# Side-chain swaps in a minibinder against a Hyphomicrobiales transcriptional regulator

An isoleucine in a loop of the target, a transcriptional regulator protein from Hyphomicrobiales, paired its backbone with that of an 83-residue minibinder. The helices flanking this loop presented both nonpolar and acidic side chains. Every structure and binding outcome described here was computed, not measured.

Target sequence: MVLQFITTPAGDRMVVMAEDEYKMLLHAAEAAEDAEDVADVKRINERLARGEEELIPADIVNRILDGESKVKVWREYRKLTLRELAPKVDISPAYLSQIEGGSRDGTFETMKKIAAALGITVDELA

Starting binder sequence: SSVAEEFFSRYKGIDAVKNVLEEKPEALKVFKQALRALAESLKEAGIKVTPETLAKAVMREGEIEEPSYEQRKLLMKLGRGVL

Here is the predicted structure of the unmutated complex.
Amino acid sequence: MVLQFITTPAGDRMVVMAEDEYKMLLHAAEAAEDAEDVADVKRINERLARGEEELIPADIVNRILDGESKVKVWREYRKLTLRELAPKVDISPAYLSQIEGGSRDGTFETMKKIAAALGITVDELA
Amino acid sequence: SSVAEEFFSRYKGIDAVKNVLEEKPEALKVFKQALRALAESLKEAGIKVTPETLAKAVMREGEIEEPSYEQRKLLMKLGRGVL
């Protein structure tokens, strides 16, 4: 494959290729994405078979998808008040409330402690 | 499925993703085509199409009652890929 480049007046580099070469690259990229997705599906199925995945009611998941605070949704799902969760992670209830409300970002260390106290990974809070 | 169930009814519930694996990579392509059709339906209905709204629609159409985190993450990833 021989690539030609064009520089725009704004200094952006653009590539020119035959339509057939472009289509072949698109097909290869799609095939690579599909293979990655198949591997992901297999990995998830293996985790489910080992009992490593917690199953969560769809209405709880919908709150997260609707943009509610993940910390708040998980805390309430675990049936914990702010006053119950905050001491487990060595922060004040006010600071935890600010994290849930989005007015303050938790440090990575604080978020790790929150995830551990909720029995989930920090990735699930990200 | 005689109730005029669409592709999603074959993958209802928690097993939807498992069934895709058993039917080979081509089943995944068909699932992705169904996602694109669902996204177009949401757009025609005036619903903003995002990975989130598409995932909610898939969970509803597939009657997925108790997804895991990894299953939700996969649905979000596949949705981003077709949008």
């Amino acid at each position: 494959m021989v690539l030609q480049f064009i520089t725009t007046p704004a200094g952006d580099r653009m590539v020119v290729m035959a339509e057939d070469e472009y289509k072949m690259l698109l097909h290869a990229a799609e095939a690579a994405e599909d293979a990655e997705d198949v591997a992901d599906v297999k990995r998830i199925n293996e985790r489910l078979a080992r009992g490593e995945e917690e199953l969560i009611p769809a209405d709880i998941v919908n709150r997260i998808l609707d943009g509610e605070s993940k910390v708040k949704v998980w805390r309430e799902y675990r049936k914990l008040t702010l006053r119950e969760l905050a001491p487990k992670v060595d922060i004040s209830p006010a600071y935890l409330s600010q994290i849930e409300g989005g007015s303050r970002d938790g440090t990575f260390e604080t978020m790790k402690k929150i995830a551990a106290a909720l029995g989930i990974t920090v990735d699930e809070l990200a | 499925s005689s109730v005029a169930e669409e592709f999603f009814s074959r993958y209802k519930g928690i097993d939807a993703v498992k069934n895709v694996l058993e039917e080979k990579p081509e089943a995944l392509k068909v699932f992705k085509q169904a996602l694109r059709a669902l996204a177009e339906s949401l757009k025609e209905a005036g619903i903003k199409v995002t990975p989130e709204t598409l995932a909610k629609a898939v969970m509803r159409e597939g009657e997925i009652e108790e997804p895991s985190y990894e299953q939700r993450k996969l649905l979000m990833k596949l949705g981003r890929g077709v949008l």

Each candidate was compared with the working design, the best variant up to that point.

## Val17 to Tyr and Lys56 to Phe

Under Val17 to Tyr and Lys56 to Phe, predicted affinity moved sharply downward. Binder Val17, in helix 2, had made no stable target contact, whereas Lys56, in helix 4, had lain against target Asn62 and Leu65 and formed a salt bridge with Asp66. Phenylalanine could not supply that charge, but without a reliable pose neither swap could be singled out.

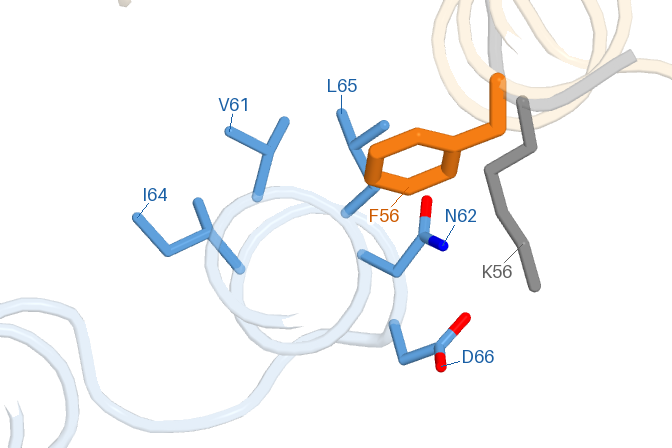
Lys56 (gray) to Phe (orange), overlaid on the earlier pose, with target Asn62, Leu65 and Asp66 in blue. The close-ups each come from a single predicted structure, whose polar contacts are dashed; only those that persist from model to model count as bonds in the text.

## Lys29 to Ser and Leu74 to His

The variant with Lys29 to Ser and Leu74 to His had far weaker predicted binding than the working design. Binder Lys29 had paired with target Asp34, and binder Leu74 had rested on target Val41 and Ile44. No dependable pose emerged; losing the charge and placing a polar ring on nonpolar surface were both plausible costs.

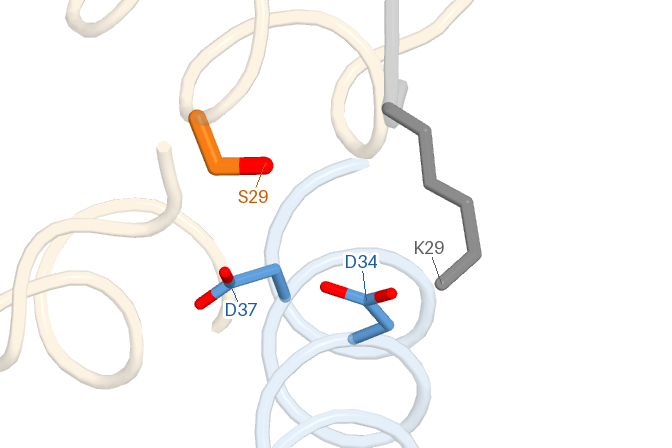
Lys29 to Ser, overlaid on the earlier pose, with target Asp34 and Asp37.

## Leu21 to Thr and Met59 to Gln

With Leu21 to Thr and Met59 to Gln, modelled binding dropped. Binder Thr21 still touched target Val41. In helix 4, Gln59 exchanged methionine's packing against target Ala58 and Val61 for a hydrogen bond to Asn62, possibly poor compensation for the nonpolar contact.

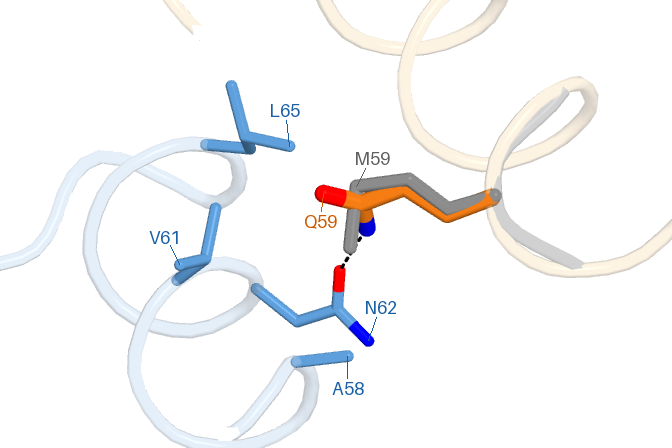
Met59 to Gln, with target Ala58, Val61 and Asn62.

## Met59 to Asp and Glu65 to Ile

On this prediction, Met59 to Asp and Glu65 to Ile made binding much weaker, and the binder could not be placed reliably. Aspartate put a charge where methionine had covered target Ala58 and Val61, a likely penalty. Binder Glu65 had held target Ala58 through its backbone, so isoleucine's effect on that loop was unclear.

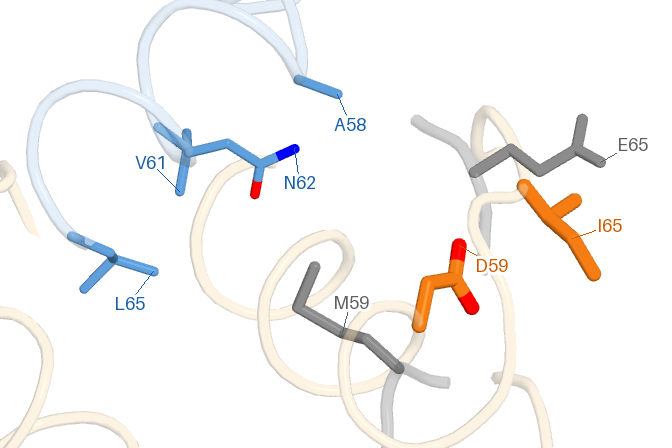
Met59 to Asp and Glu65 to Ile, with target Ala58 and Val61.

## Ala55 to Ser and Met76 to Arg

Under Ala55 to Ser and Met76 to Arg, computed affinity fell steeply. Both original residues, in helices 4 and 5, had only grazed target Leu65, and the new pose was uncertain. Such marginal contacts did not explain the loss, although added polarity may have disturbed the binder's own packing.

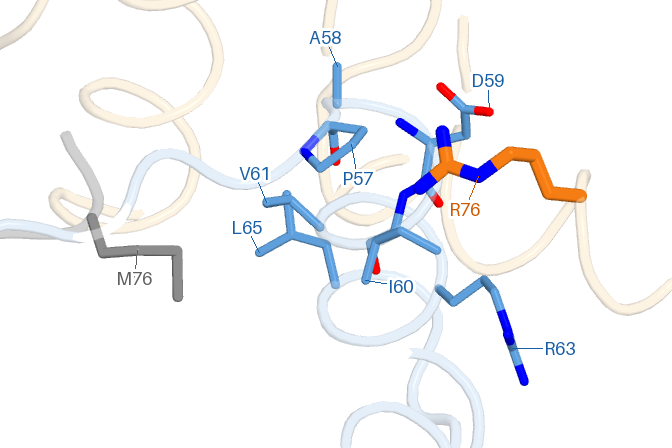
Met76 to Arg, overlaid on the earlier pose, with target Val61 and Leu65.

## Lys18 to Thr and Ser68 to Asn

For Lys18 to Thr with Ser68 to Asn, predicted binding was far weaker than that of the working design. Binder Thr18 hydrogen-bonded to target Asn45, against which lysine had packed. In the binder loop, Asn68 stayed beside target Glu53 but lacked serine's hydrogen bond, and neighbouring Pro67 left target Ala58. A disturbed loop fit was one possible cause.

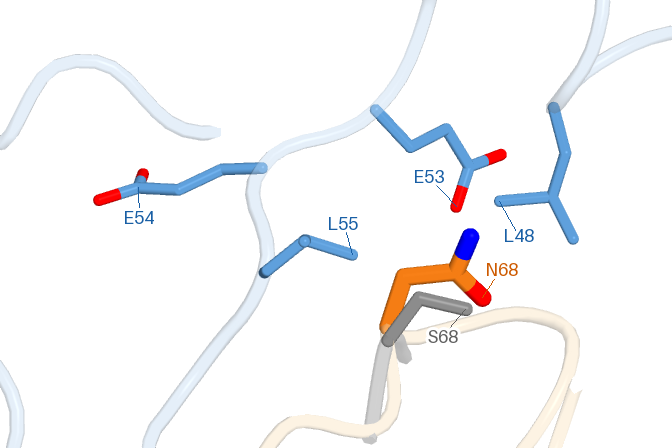
Ser68 to Asn, with target Leu48, Glu53 and Leu55.

## Leu21 to Ile and Pro67 to Met

With Leu21 to Ile and Pro67 to Met, modelled binding rose markedly. Binder Ile21 kept the contact with target Val41. Binder Met67 retained the backbone hydrogen bond to target Ile56 but lost proline's packing against Ala58 and Val61. Elsewhere, binder Glu22 and Ala55 settled against target Lys42 and Leu65, respectively. These shifts did not clearly explain so large a gain. Both swaps were carried forward.

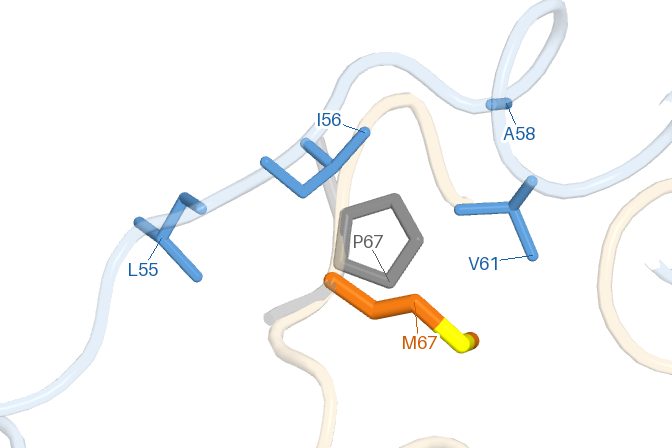
Pro67 to Met, with target Ile56, Ala58 and Val61.

## Glu66 to Ser and Arg72 to Tyr

As predicted here, Glu66 to Ser and Arg72 to Tyr made little difference to binding. In helix 5, Tyr72 extended arginine's contact with target Leu65 to Val61 and Ile64, while binder Ser66 only brushed target Leu55, where glutamate had packed. The effects may have cancelled, or both been small. Neither swap was kept.

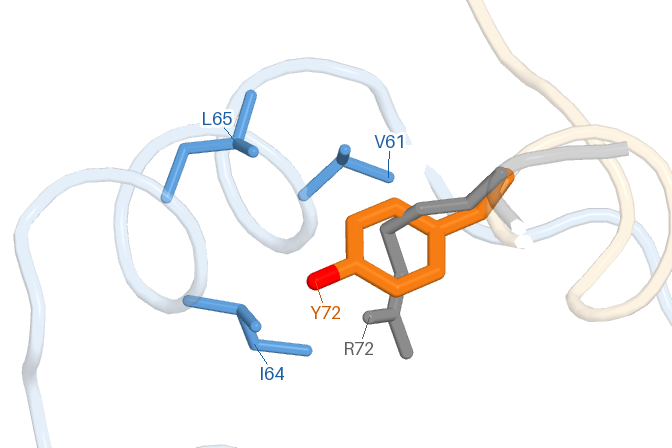
Arg72 to Tyr, with target Val61, Ile64 and Leu65.

## Glu22 to Ile and Arg72 to Phe

Under Glu22 to Ile and Arg72 to Phe, predicted affinity hardly moved. Binder Phe72 covered the same patch as tyrosine had. Binder Ile22 lay against target Val41 and Asn45, giving up glutamate's Lys42 contact and hydrogen bond to Asn45. The hydrogen bond from binder Ser68 to target Glu53 also disappeared, suggesting that it was not essential. The working design stood.

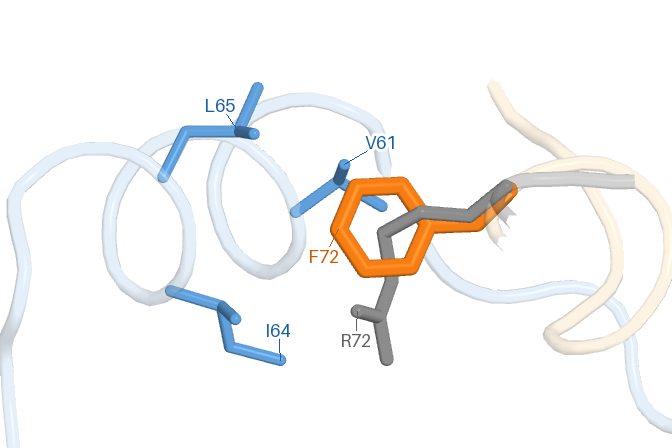
Arg72 to Phe, with target Val61, Ile64 and Leu65.

## Met67 to Ile and Tyr69 to His

The candidate with Met67 to Ile and Tyr69 to His was on par with the working design in predicted binding, and was not adopted. Binder Ile67 preserved the backbone bond to target Ile56 and reached Val61. Binder His69, like tyrosine, hydrogen-bonded to target Asp123 and touched Glu124, so both positions appeared to keep their roles.

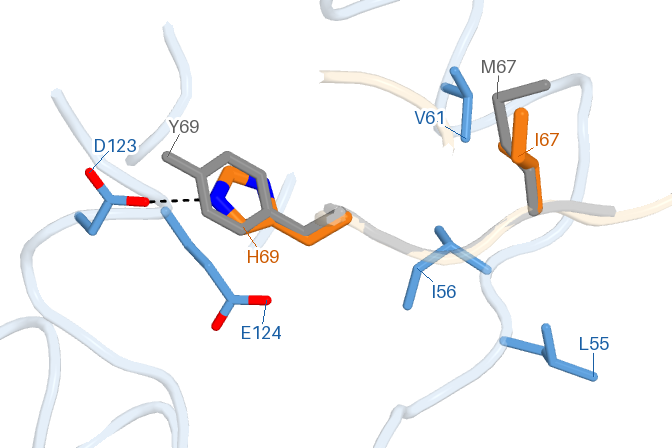
Met67 to Ile and Tyr69 to His, with target Ile56, Val61, Asp123 and Glu124.

## Glu66 to Tyr and Lys77 to Arg

With Glu66 to Tyr and Lys77 to Arg, modelled binding held steady. Binder Tyr66 spread beyond target Leu55 to Ile56 and Pro57 without evident benefit. In helix 5, Arg77 conserved the positive charge and the salt bridges to target Asp37 and Asp40. Both swaps were set aside.

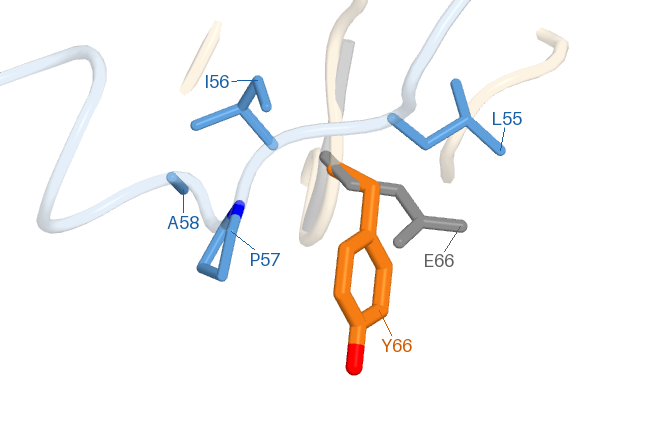
Glu66 to Tyr, with target Leu55, Ile56 and Pro57.

## Lys56 to Arg and Lys77 to Arg

On this prediction, Lys56 to Arg and Lys77 to Arg left binding about the same. Binder Arg56 shifted from target Leu65 to Asn62 but still paired with Asp66, and binder Arg77 again kept its acidic partners. Either basic side chain seemed adequate, and the lysines stayed.

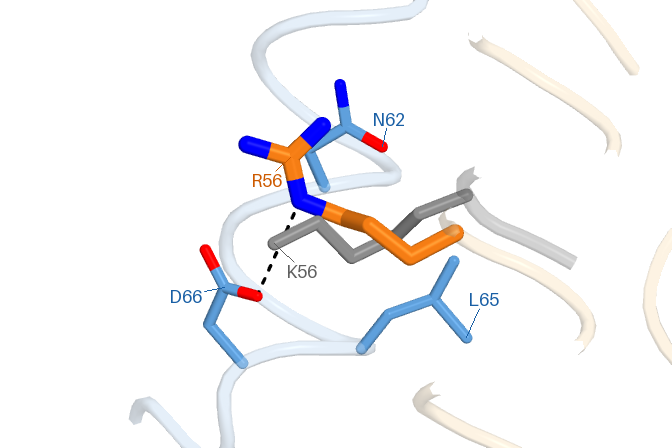
Lys56 to Arg, with target Asn62, Leu65 and Asp66.

## Ala55 to Ser and Met59 to Glu

Under Ala55 to Ser and Met59 to Glu, computed affinity moved far downward. Binder Ser55 lost alanine's contact with target Leu65. Binder Glu59, like glutamine earlier, left target Ala58 and Val61 to hydrogen-bond with Asn62. Helix 4 thus gave up nonpolar packing at both positions, a likely reason for the decline.

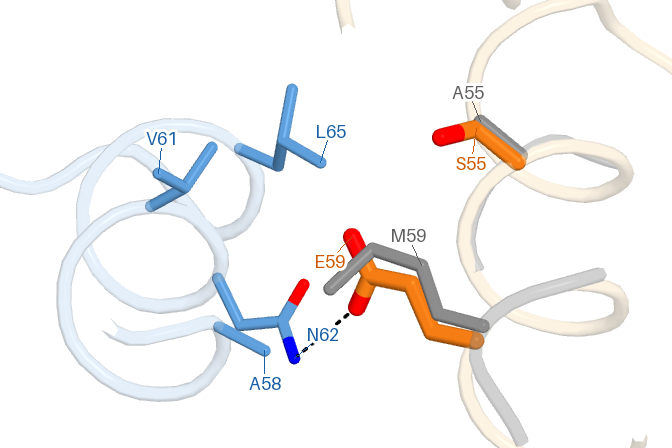
Ala55 to Ser and Met59 to Glu, with target Ala58, Val61, Asn62 and Leu65.

## Met67 to Tyr and Tyr69 to His

For Met67 to Tyr with Tyr69 to His, predicted binding was much weaker than that of the working design. His69 had been tolerated beside Ile67 and made the same contacts here, which implicated Tyr67. The backbone bond to target Ile56 survived, so the contacts offered no clear explanation; tyrosine's hydroxyl may have been poorly accommodated.

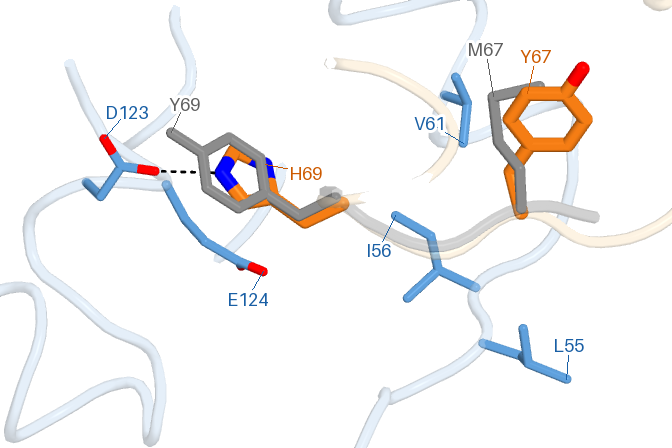
Met67 to Tyr and Tyr69 to His, with target Ile56, Val61, Asp123 and Glu124.

## Glu66 to Ser and Glu70 to Asp

With Glu66 to Ser and Glu70 to Asp, modelled binding stayed level. Binder Asp70 switched glutamate's salt bridge from target Arg43 to Arg47, remaining against Ile44 and the like-charged Glu53. Ser66 again only skimmed the target loop. One ion pair apparently stood in for the other, and neither swap was retained.

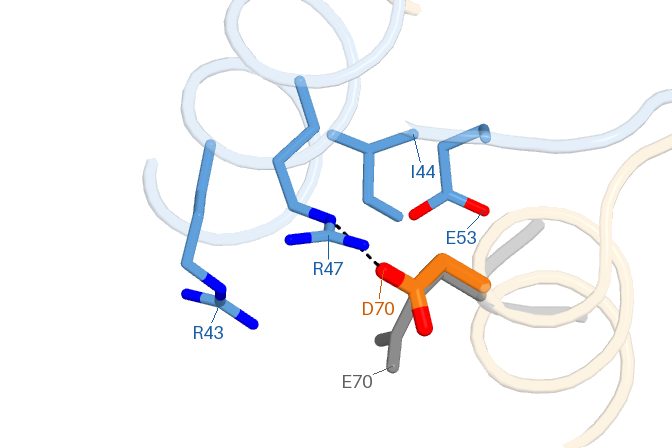
Glu70 to Asp, with target Arg43, Ile44, Arg47 and Glu53.

## Lys18 to Tyr and Met67 to Phe

On this prediction, Lys18 to Tyr and Met67 to Phe made binding stronger. Binder Tyr18 lay against target Val41, whereas lysine had met Asn45 and Leu48. Binder Phe67 kept the backbone bond to target Ile56 and added packing against Val61. Binder Asn19, Pro25 and Gln71 also gained contacts with target Asn45, Val38 and Leu48, respectively. Aromatic cover for the valines plausibly helped, though the two contributions could not be separated. Both swaps entered the working design.

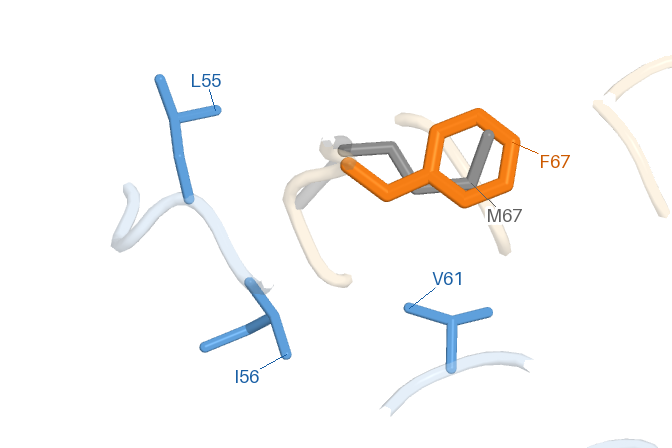
Met67 to Phe, with target Leu55, Ile56 and Val61.

## Met59 to Tyr and Lys77 to Arg

Under Met59 to Tyr and Lys77 to Arg, predicted affinity moved downward. Binder Tyr59 kept target Val61 and reached Leu65 but left Ala58. Arg77 retained its salt bridges and had been tolerated twice, so the rigid ring at position 59 was the likelier cause.

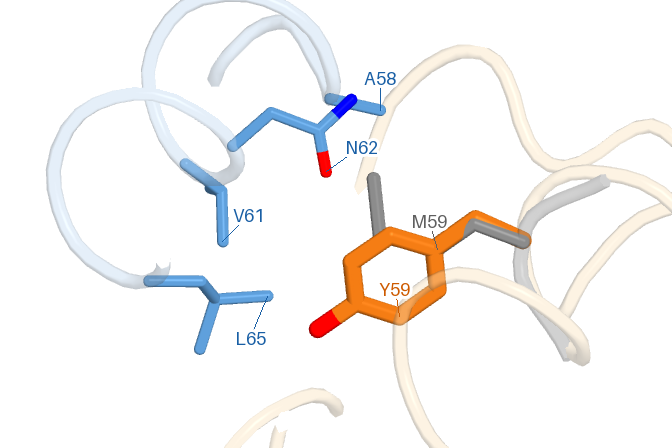
Met59 to Tyr, with target Ala58, Val61 and Leu65.

## The resulting design and the target's preferences

The best design carried Lys18 to Tyr, Leu21 to Ile and Pro67 to Phe, and its predicted binding was far stronger than that of the starting binder.

Final binder sequence: SSVAEEFFSRYKGIDAVYNVIEEKPEALKVFKQALRALAESLKEAGIKVTPETLAKAVMREGEIEEFSYEQRKLLMKLGRGVL

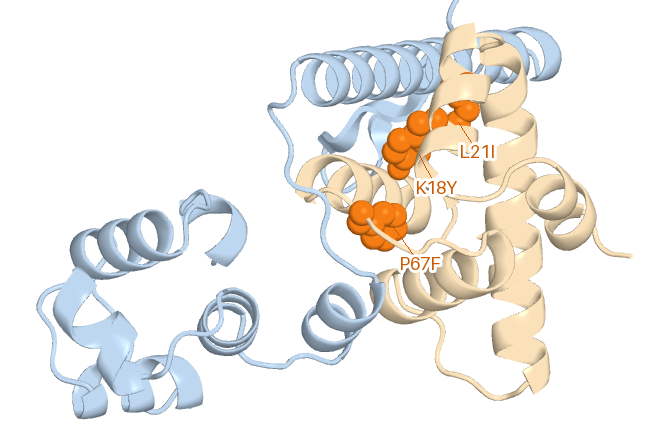
The final complex, with the target pale blue, the binder pale orange and side chains differing from the start as orange spheres.

The predictions favored nonpolar cover on two target patches. Binder Tyr18, Ile21 and Leu74 gathered around target Val41, while binder Met59 and Phe67 met target Val61. Between these patches, the backbones of binder residues 65 and 67 bonded to target Ala58 and Ile56. Phenylalanine, methionine or isoleucine suited position 67, and every candidate that replaced Met59 fared worse.

The favored designs also matched charges. Binder Lys29, Lys32 and Lys77 faced the target's Asp34, Asp37 and Asp40 cluster, and binder Lys56 faced target Asp66; arginine served about as well at 56 and 77. Either acidic residue at binder position 70 found a target arginine. Larger contact surfaces at positions 66 and 72 brought no evident gain.

The predictions argued against tyrosine at binder position 67 and polar or acidic residues at 59. With less certainty, because the swaps came in pairs, they also disfavored serine at 55, asparagine at 68, histidine at 74 and loss of the positive charge at 29 or 56.